The target is a transcriptional repressor from a Clostridiales bacterium, possibly a single domain of it.

Target sequence: MNKYNTKQQELILNYLKQNHEKDLSAQMIVNYIIKKNKQCSQTTVYRQLKRLVEAGVVDKYYIDSNSVSSYYKYIKDDKCKEHIHFRCEKCGKTMHLENDDLEKIETALEKEYKVKLDPSKTVLYGQCNGCI

Starting minibinder: KKKKKRKKKDLKEALRDFKREFNRFPPSGDDSELALFLIFVKFFKKAKKLYEDKGISKEDLHQLFDAFMERFVDETDDSDDGEFDRLLLAALQ

All structures and binding effects described here are computed predictions, not measurements.

## Candidate 1

After K19E/F65Y/D66G/F72N, the binder is predicted to show a large loss in affinity relative to the starting design, which remains the baseline. In that design, binder D66 hydrogen-bonds to target Y46 and the backbone of Q27. Glycine has no side chain to make these bonds and tends to weaken helices. That is a plausible cause, but the candidate has no reliable modeled pose, and four substitutions act together.

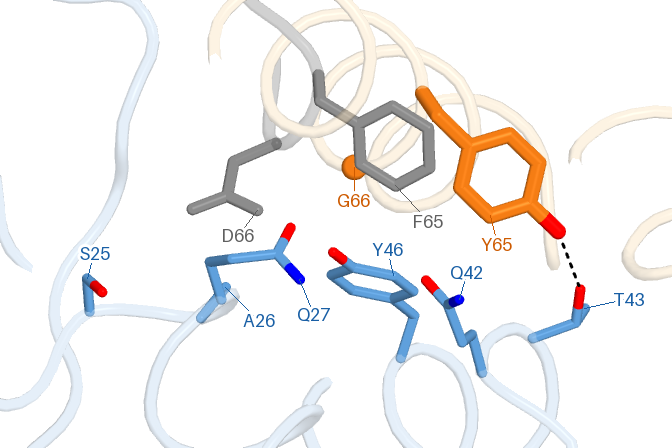
F65Y and D66G near target Q27, Q42 and Y46, with old side chains gray, new ones orange and target residues blue. Dashes in these pictures mark polar contacts in a single prediction; only those that persist from model to model count as bonds in the text.

## Candidate 2

When Q63T/D74T/T76A/F84T is modeled, the complex is greatly destabilized. Its geometry is uncertain, so the old contacts are the only guide. T76A removes a loop hydroxyl that hydrogen-bonds to target R47, and F84T replaces a ring resting against target T43 with a small polar group. Either could contribute.

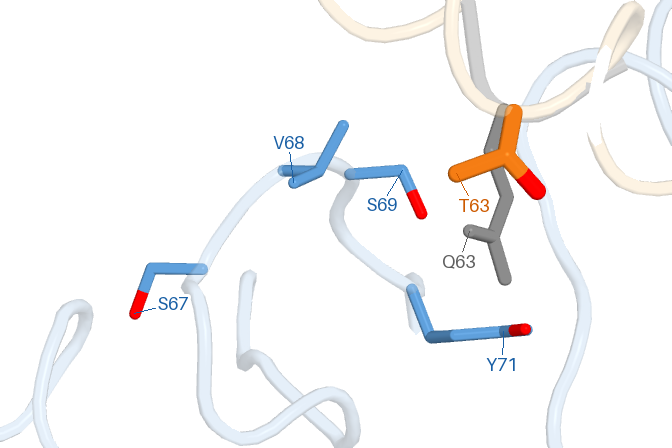
Q63T beside target S67, V68, S69 and Y71.

## Candidate 3

There is reason to expect that D74E/F84V makes binding stronger. In binder helix 3, D74 only grazes target K50, whereas the longer glutamate lies against it, which may improve charge complementarity. In helix 4, the smaller V84 still meets target T43. Elsewhere, binder Q63 replaces A67 against target V68, and binder F72 eases away from target T43. Neither substitution can be credited alone, and both enter the new baseline.

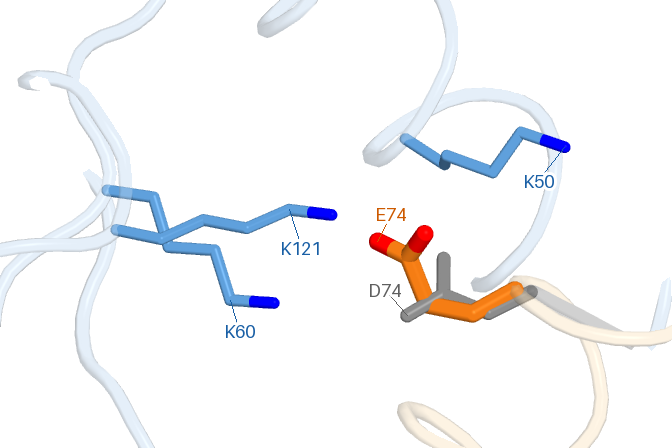
D74E with target K50, K60 and K121.

## Candidate 4

Relative to the baseline, F65M/F72I/T76Y/D81L is predicted to bind far worse. Binder D81 in helix 4 normally forms a salt bridge with target R47 and a hydrogen bond with target T44, and leucine can supply neither. T76Y also puts a bulky ring in place of another partner of that arginine. No dependable pose emerges, but disruption of this polar cluster is a reasonable inference.

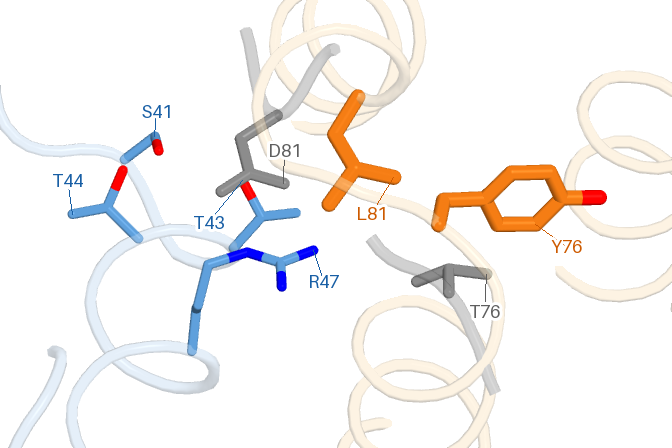
D81L and T76Y around target T43, T44 and R47.

## Candidate 5

After D66E/V73A, predicted affinity falls far below the baseline. The binder cannot be placed with confidence. Glutamate preserves the charge at binder position 66, but its extra methylene may misalign the hydrogen bonds to target Q27 and Y46. Alanine would also cover less of target Y46, R47 and K50 than binder V73 does.

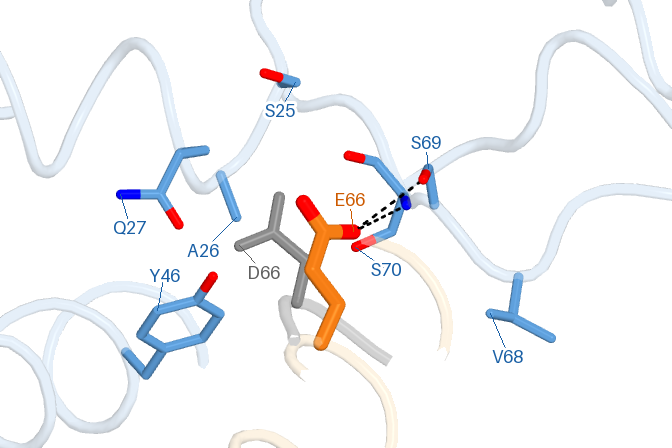
D66E near target A26, Q27 and Y46.

## Candidate 6

Modeling L15F/M69S/E70R/D81N gives a much less stable complex. The pose is unresolved, and there are several suspects. Serine is too short to reproduce the packing of binder M69 on target T43 and Y46. E70R reverses the charge of a residue that hydrogen-bonds to target S70 and Y72, while D81N neutralizes the salt-bridge partner of target R47.

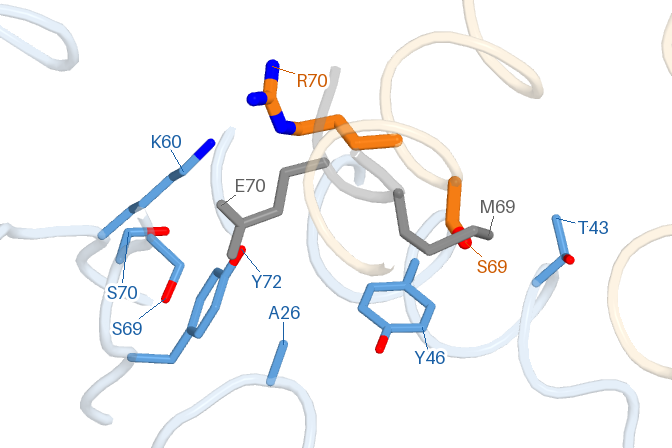
E70R and M69S, overlaid on the baseline pose, with target T43, Y46, S70 and Y72.

## Candidate 7

Q63T/D66V/E70F/L88Q can be expected to weaken binding greatly. In the baseline, binder D66 and E70 tie helix 3 to target Q27, Y46, S70 and Y72 through hydrogen bonds. Valine and phenylalanine side chains cannot make those bonds, which may explain why no convincing arrangement is found.

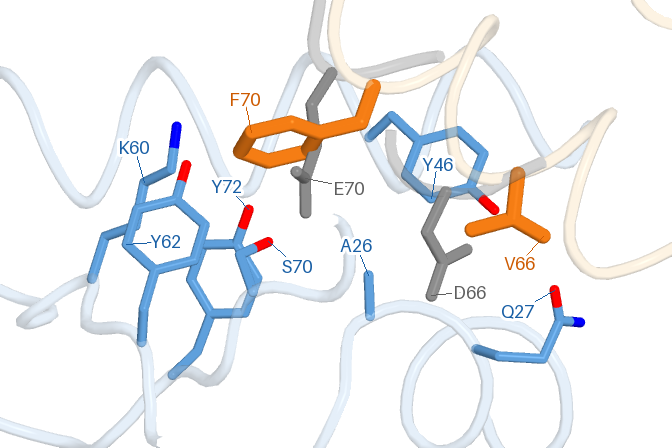
E70F and D66V with target Q27, Y46, S70 and Y72.

## Candidate 8

Compared with the baseline, F65Y/M69Q/D77E/D81S is computed to bind much worse. The bound geometry is unclear. At binder position 81, serine lacks the charge that pairs with target R47. At position 69, a polar amide may suit target T43 and Y46 less well than methionine does.

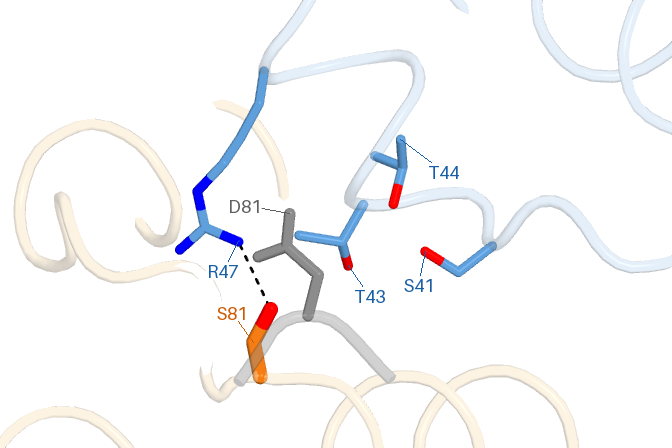
D81S among target S41, T43, T44 and R47.

## Candidate 9

After E70I/V73A/T76S/D78G, the binder is expected to lose much of its affinity. Isoleucine cannot keep the hydrogen bonds to target S70 and Y72, alanine offers less surface to target Y46, and glycine may loosen the binder's loop. Without a trustworthy pose, these remain possible explanations.

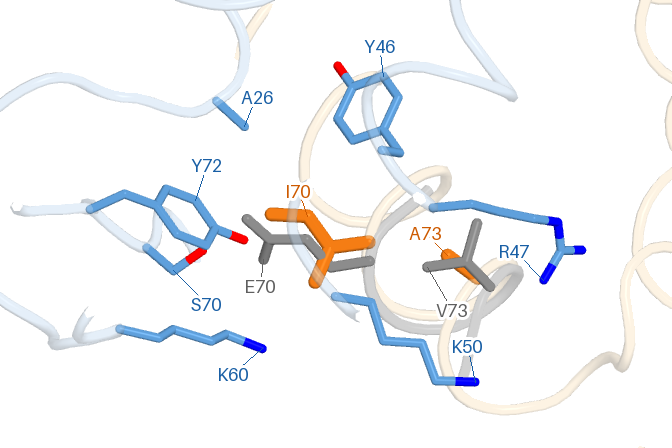
E70I and V73A with target Y46, R47, K50, S70 and Y72.

## Candidate 10

When L15E/Q63V/F65L/D66M is modeled, the complex is strongly destabilized. No clear binding mode remains. D66M removes the carboxylate that engages target Q27 and Y46, and F65L removes a ring lying against target Q42 and Y46. L15E adds a charge where binder helix 1 meets the nonpolar target V68, probably a further cost.

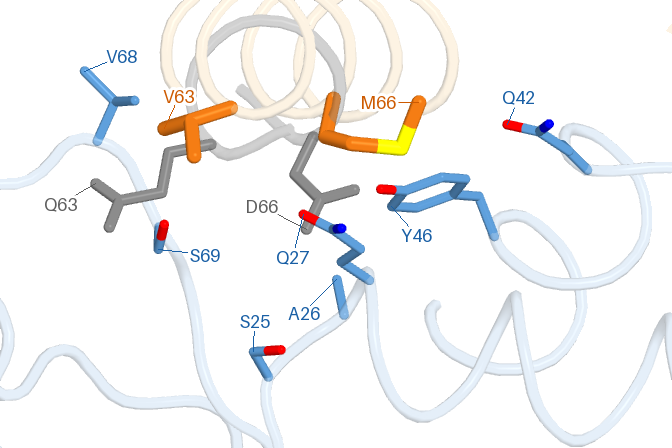
D66M and Q63V near target Q27, Y46 and V68.

## Candidate 11

There is reason to expect much weaker binding from F65Y/E74D/V84D/L88A. Binder Y65 still meets target Y46 and gains a hydrogen bond to target Q42, but the pose shifts. Binder D74 scarcely reaches target K50, D84 loses the contact valine had with target T43, and A88 has no steady partner. Binder V73 also stops packing against target K50. The added hydrogen bond apparently cannot offset such losses.

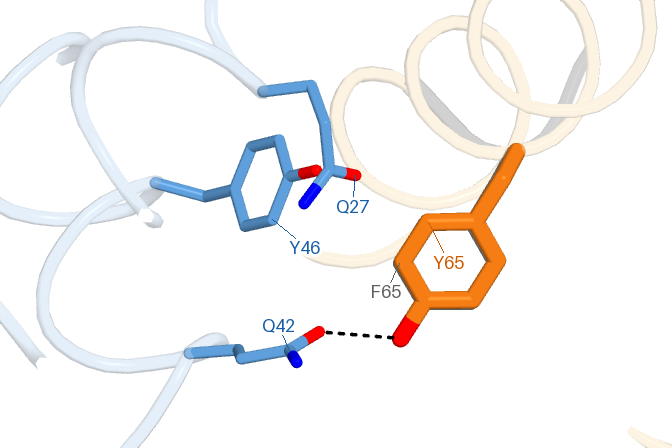
F65Y beside target Q27, Q42 and Y46.

## Candidate 12

Relative to the baseline, Q63E/D66E is predicted to bind far more weakly. Its placement is uncertain. Q63E puts a charge next to target V68, and D66E again lengthens the partner of target Q27 and Y46. Together with candidate 5, this suggests that aspartate's length matters, although neither candidate isolates it.

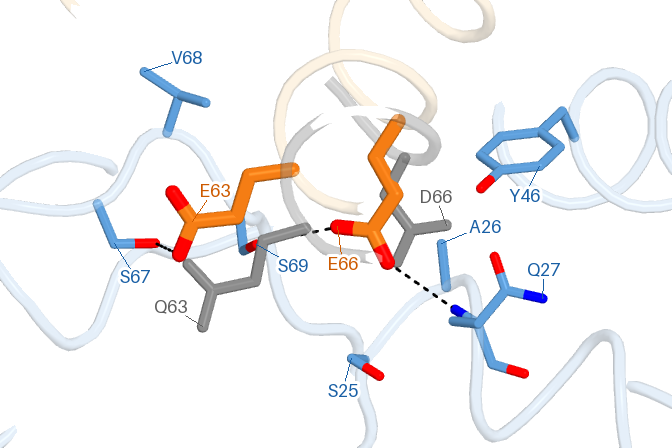
D66E and Q63E with target Q27, Y46 and V68.

## Candidate 13

After A67K/V73E, computed affinity drops steeply. Glutamate might seem suited to target R47 and K50, but binder V73 provides nonpolar packing against them and target Y46. Lysine may also crowd target V68 and S69, which binder A67 only brushes. No reliable structure distinguishes these possibilities.

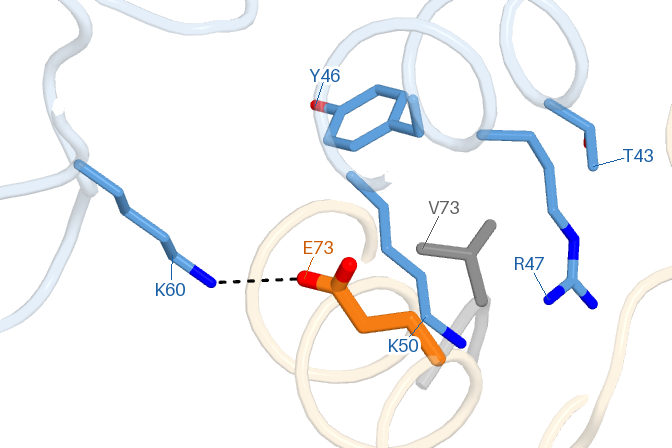
V73E near target Y46, R47 and K50.

## Candidate 14

With Q63K/V73R, the modeled complex is far less stable. The pose is again doubtful, but arginine would bring bulk and positive charge toward target R47 and K50. Alanine, glutamate and arginine at binder position 73 all accompany large losses, consistent with a preference for valine's compact hydrophobic shape, though each comes with other substitutions.

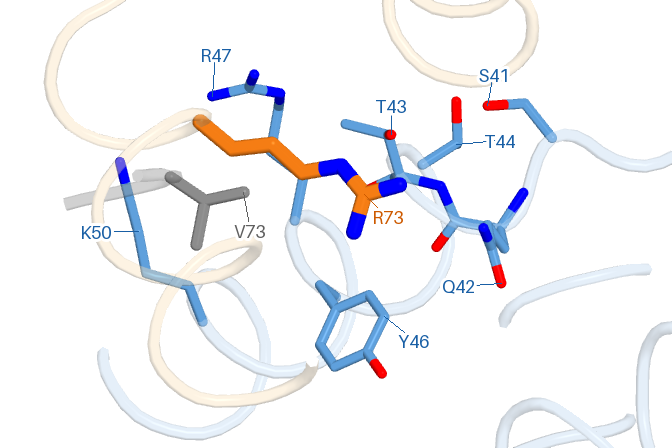
V73R, overlaid on the baseline pose, with target Y46, R47 and K50.

## Candidate 15

R16Y/K19F/L88M/L89A can be expected to strengthen binding. In binder helix 1, R16 has no steady contact, whereas Y16 rests against target V68 and F19 lightly touches it. The pose shifts: binder L15 leaves that valine, R20 hydrogen-bonds to the backbone of target N66, and binder R24 meets target Y62. Binder M88 and A89 make no lasting target contacts. Broader engagement by helix 1 plausibly explains the gain, although no substitution is isolated. All four join the baseline.

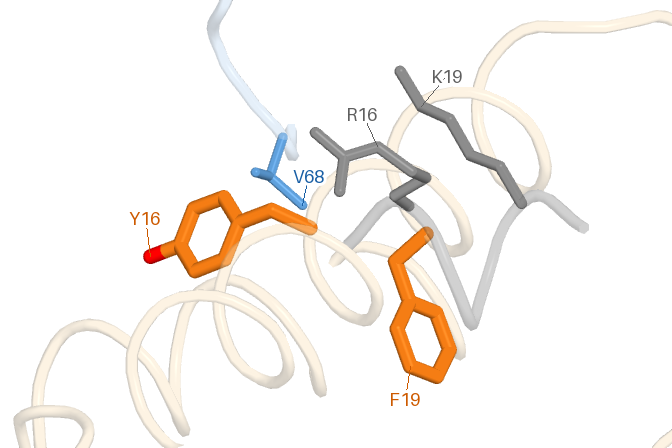
R16Y and K19F beside target V68, with the earlier binder overlaid on this candidate's pose.

## Candidate 16

Relative to this baseline, F72L/T76S is predicted to bind far worse. Binder S76 keeps both hydrogen bonds to target R47, and L72 gives up only glancing contacts. Binder D81 loses hydrogen bonds to target S41 and T44, yet binder D77 gains one to target R47, and binder D78 gains a salt bridge to target R51. These mixed changes do not readily explain so large a loss, and the baseline stands.

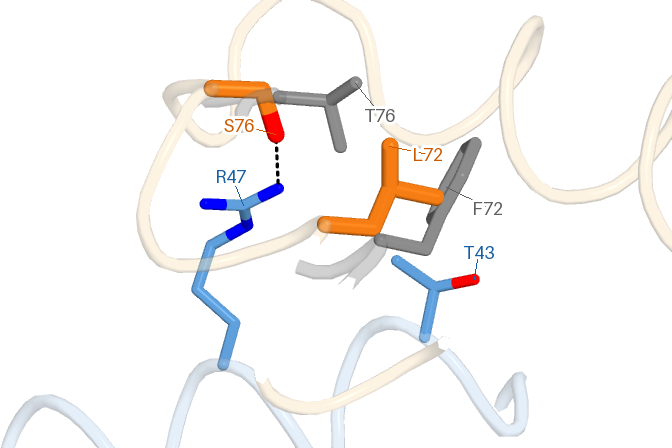
T76S and F72L near target T43 and R47.

## The resulting design

Candidate 15 is the best overall. It carries R16Y/K19F/D74E/F84V/L88M/L89A and is predicted to bind far better than the starting design, with a confidently modeled interface.

Final sequence: KKKKKRKKKDLKEALYDFFREFNRFPPSGDDSELALFLIFVKFFKKAKKLYEDKGISKEDLHQLFDAFMERFVEETDDSDDGEVDRLMAAALQ

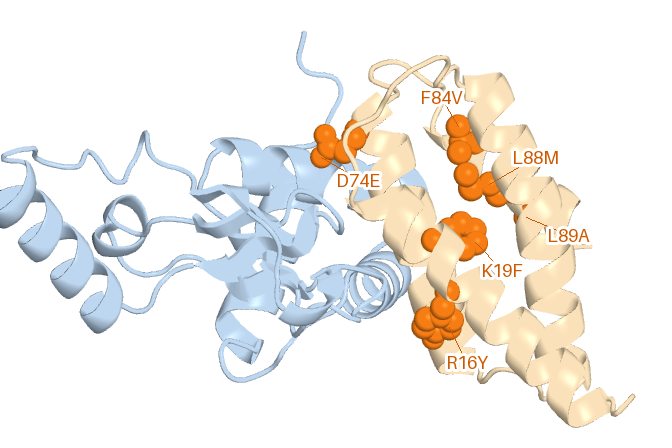
The final complex, with the target pale blue, the binder pale orange and side chains that differ from the start as orange spheres.

The predictions favor a binder with precisely placed acids: D66 for target Q27 and Y46, E70 for target S70 and Y72, D81 for target T44 and R47, and the unvaried D85 for target S41 through T43. Between them, hydrophobic binder residues F65, M69 and V73 cover target Y46, while binder T76 hydrogen-bonds to target R47. At the edges, the favored combinations offer glutamate at binder position 74 to target K50, valine at 84 to target T43, and an aromatic ring at 16 to target V68, with binder R20 and R24 bonding to the backbone of the neighboring target loop.

The predictions disfavor neutralizing or reversing binder D66, E70 or D81, lengthening D66, shrinking or charging V73, and making position 69 or 84 polar. Because every candidate combines substitutions, each of these preferences is an inference.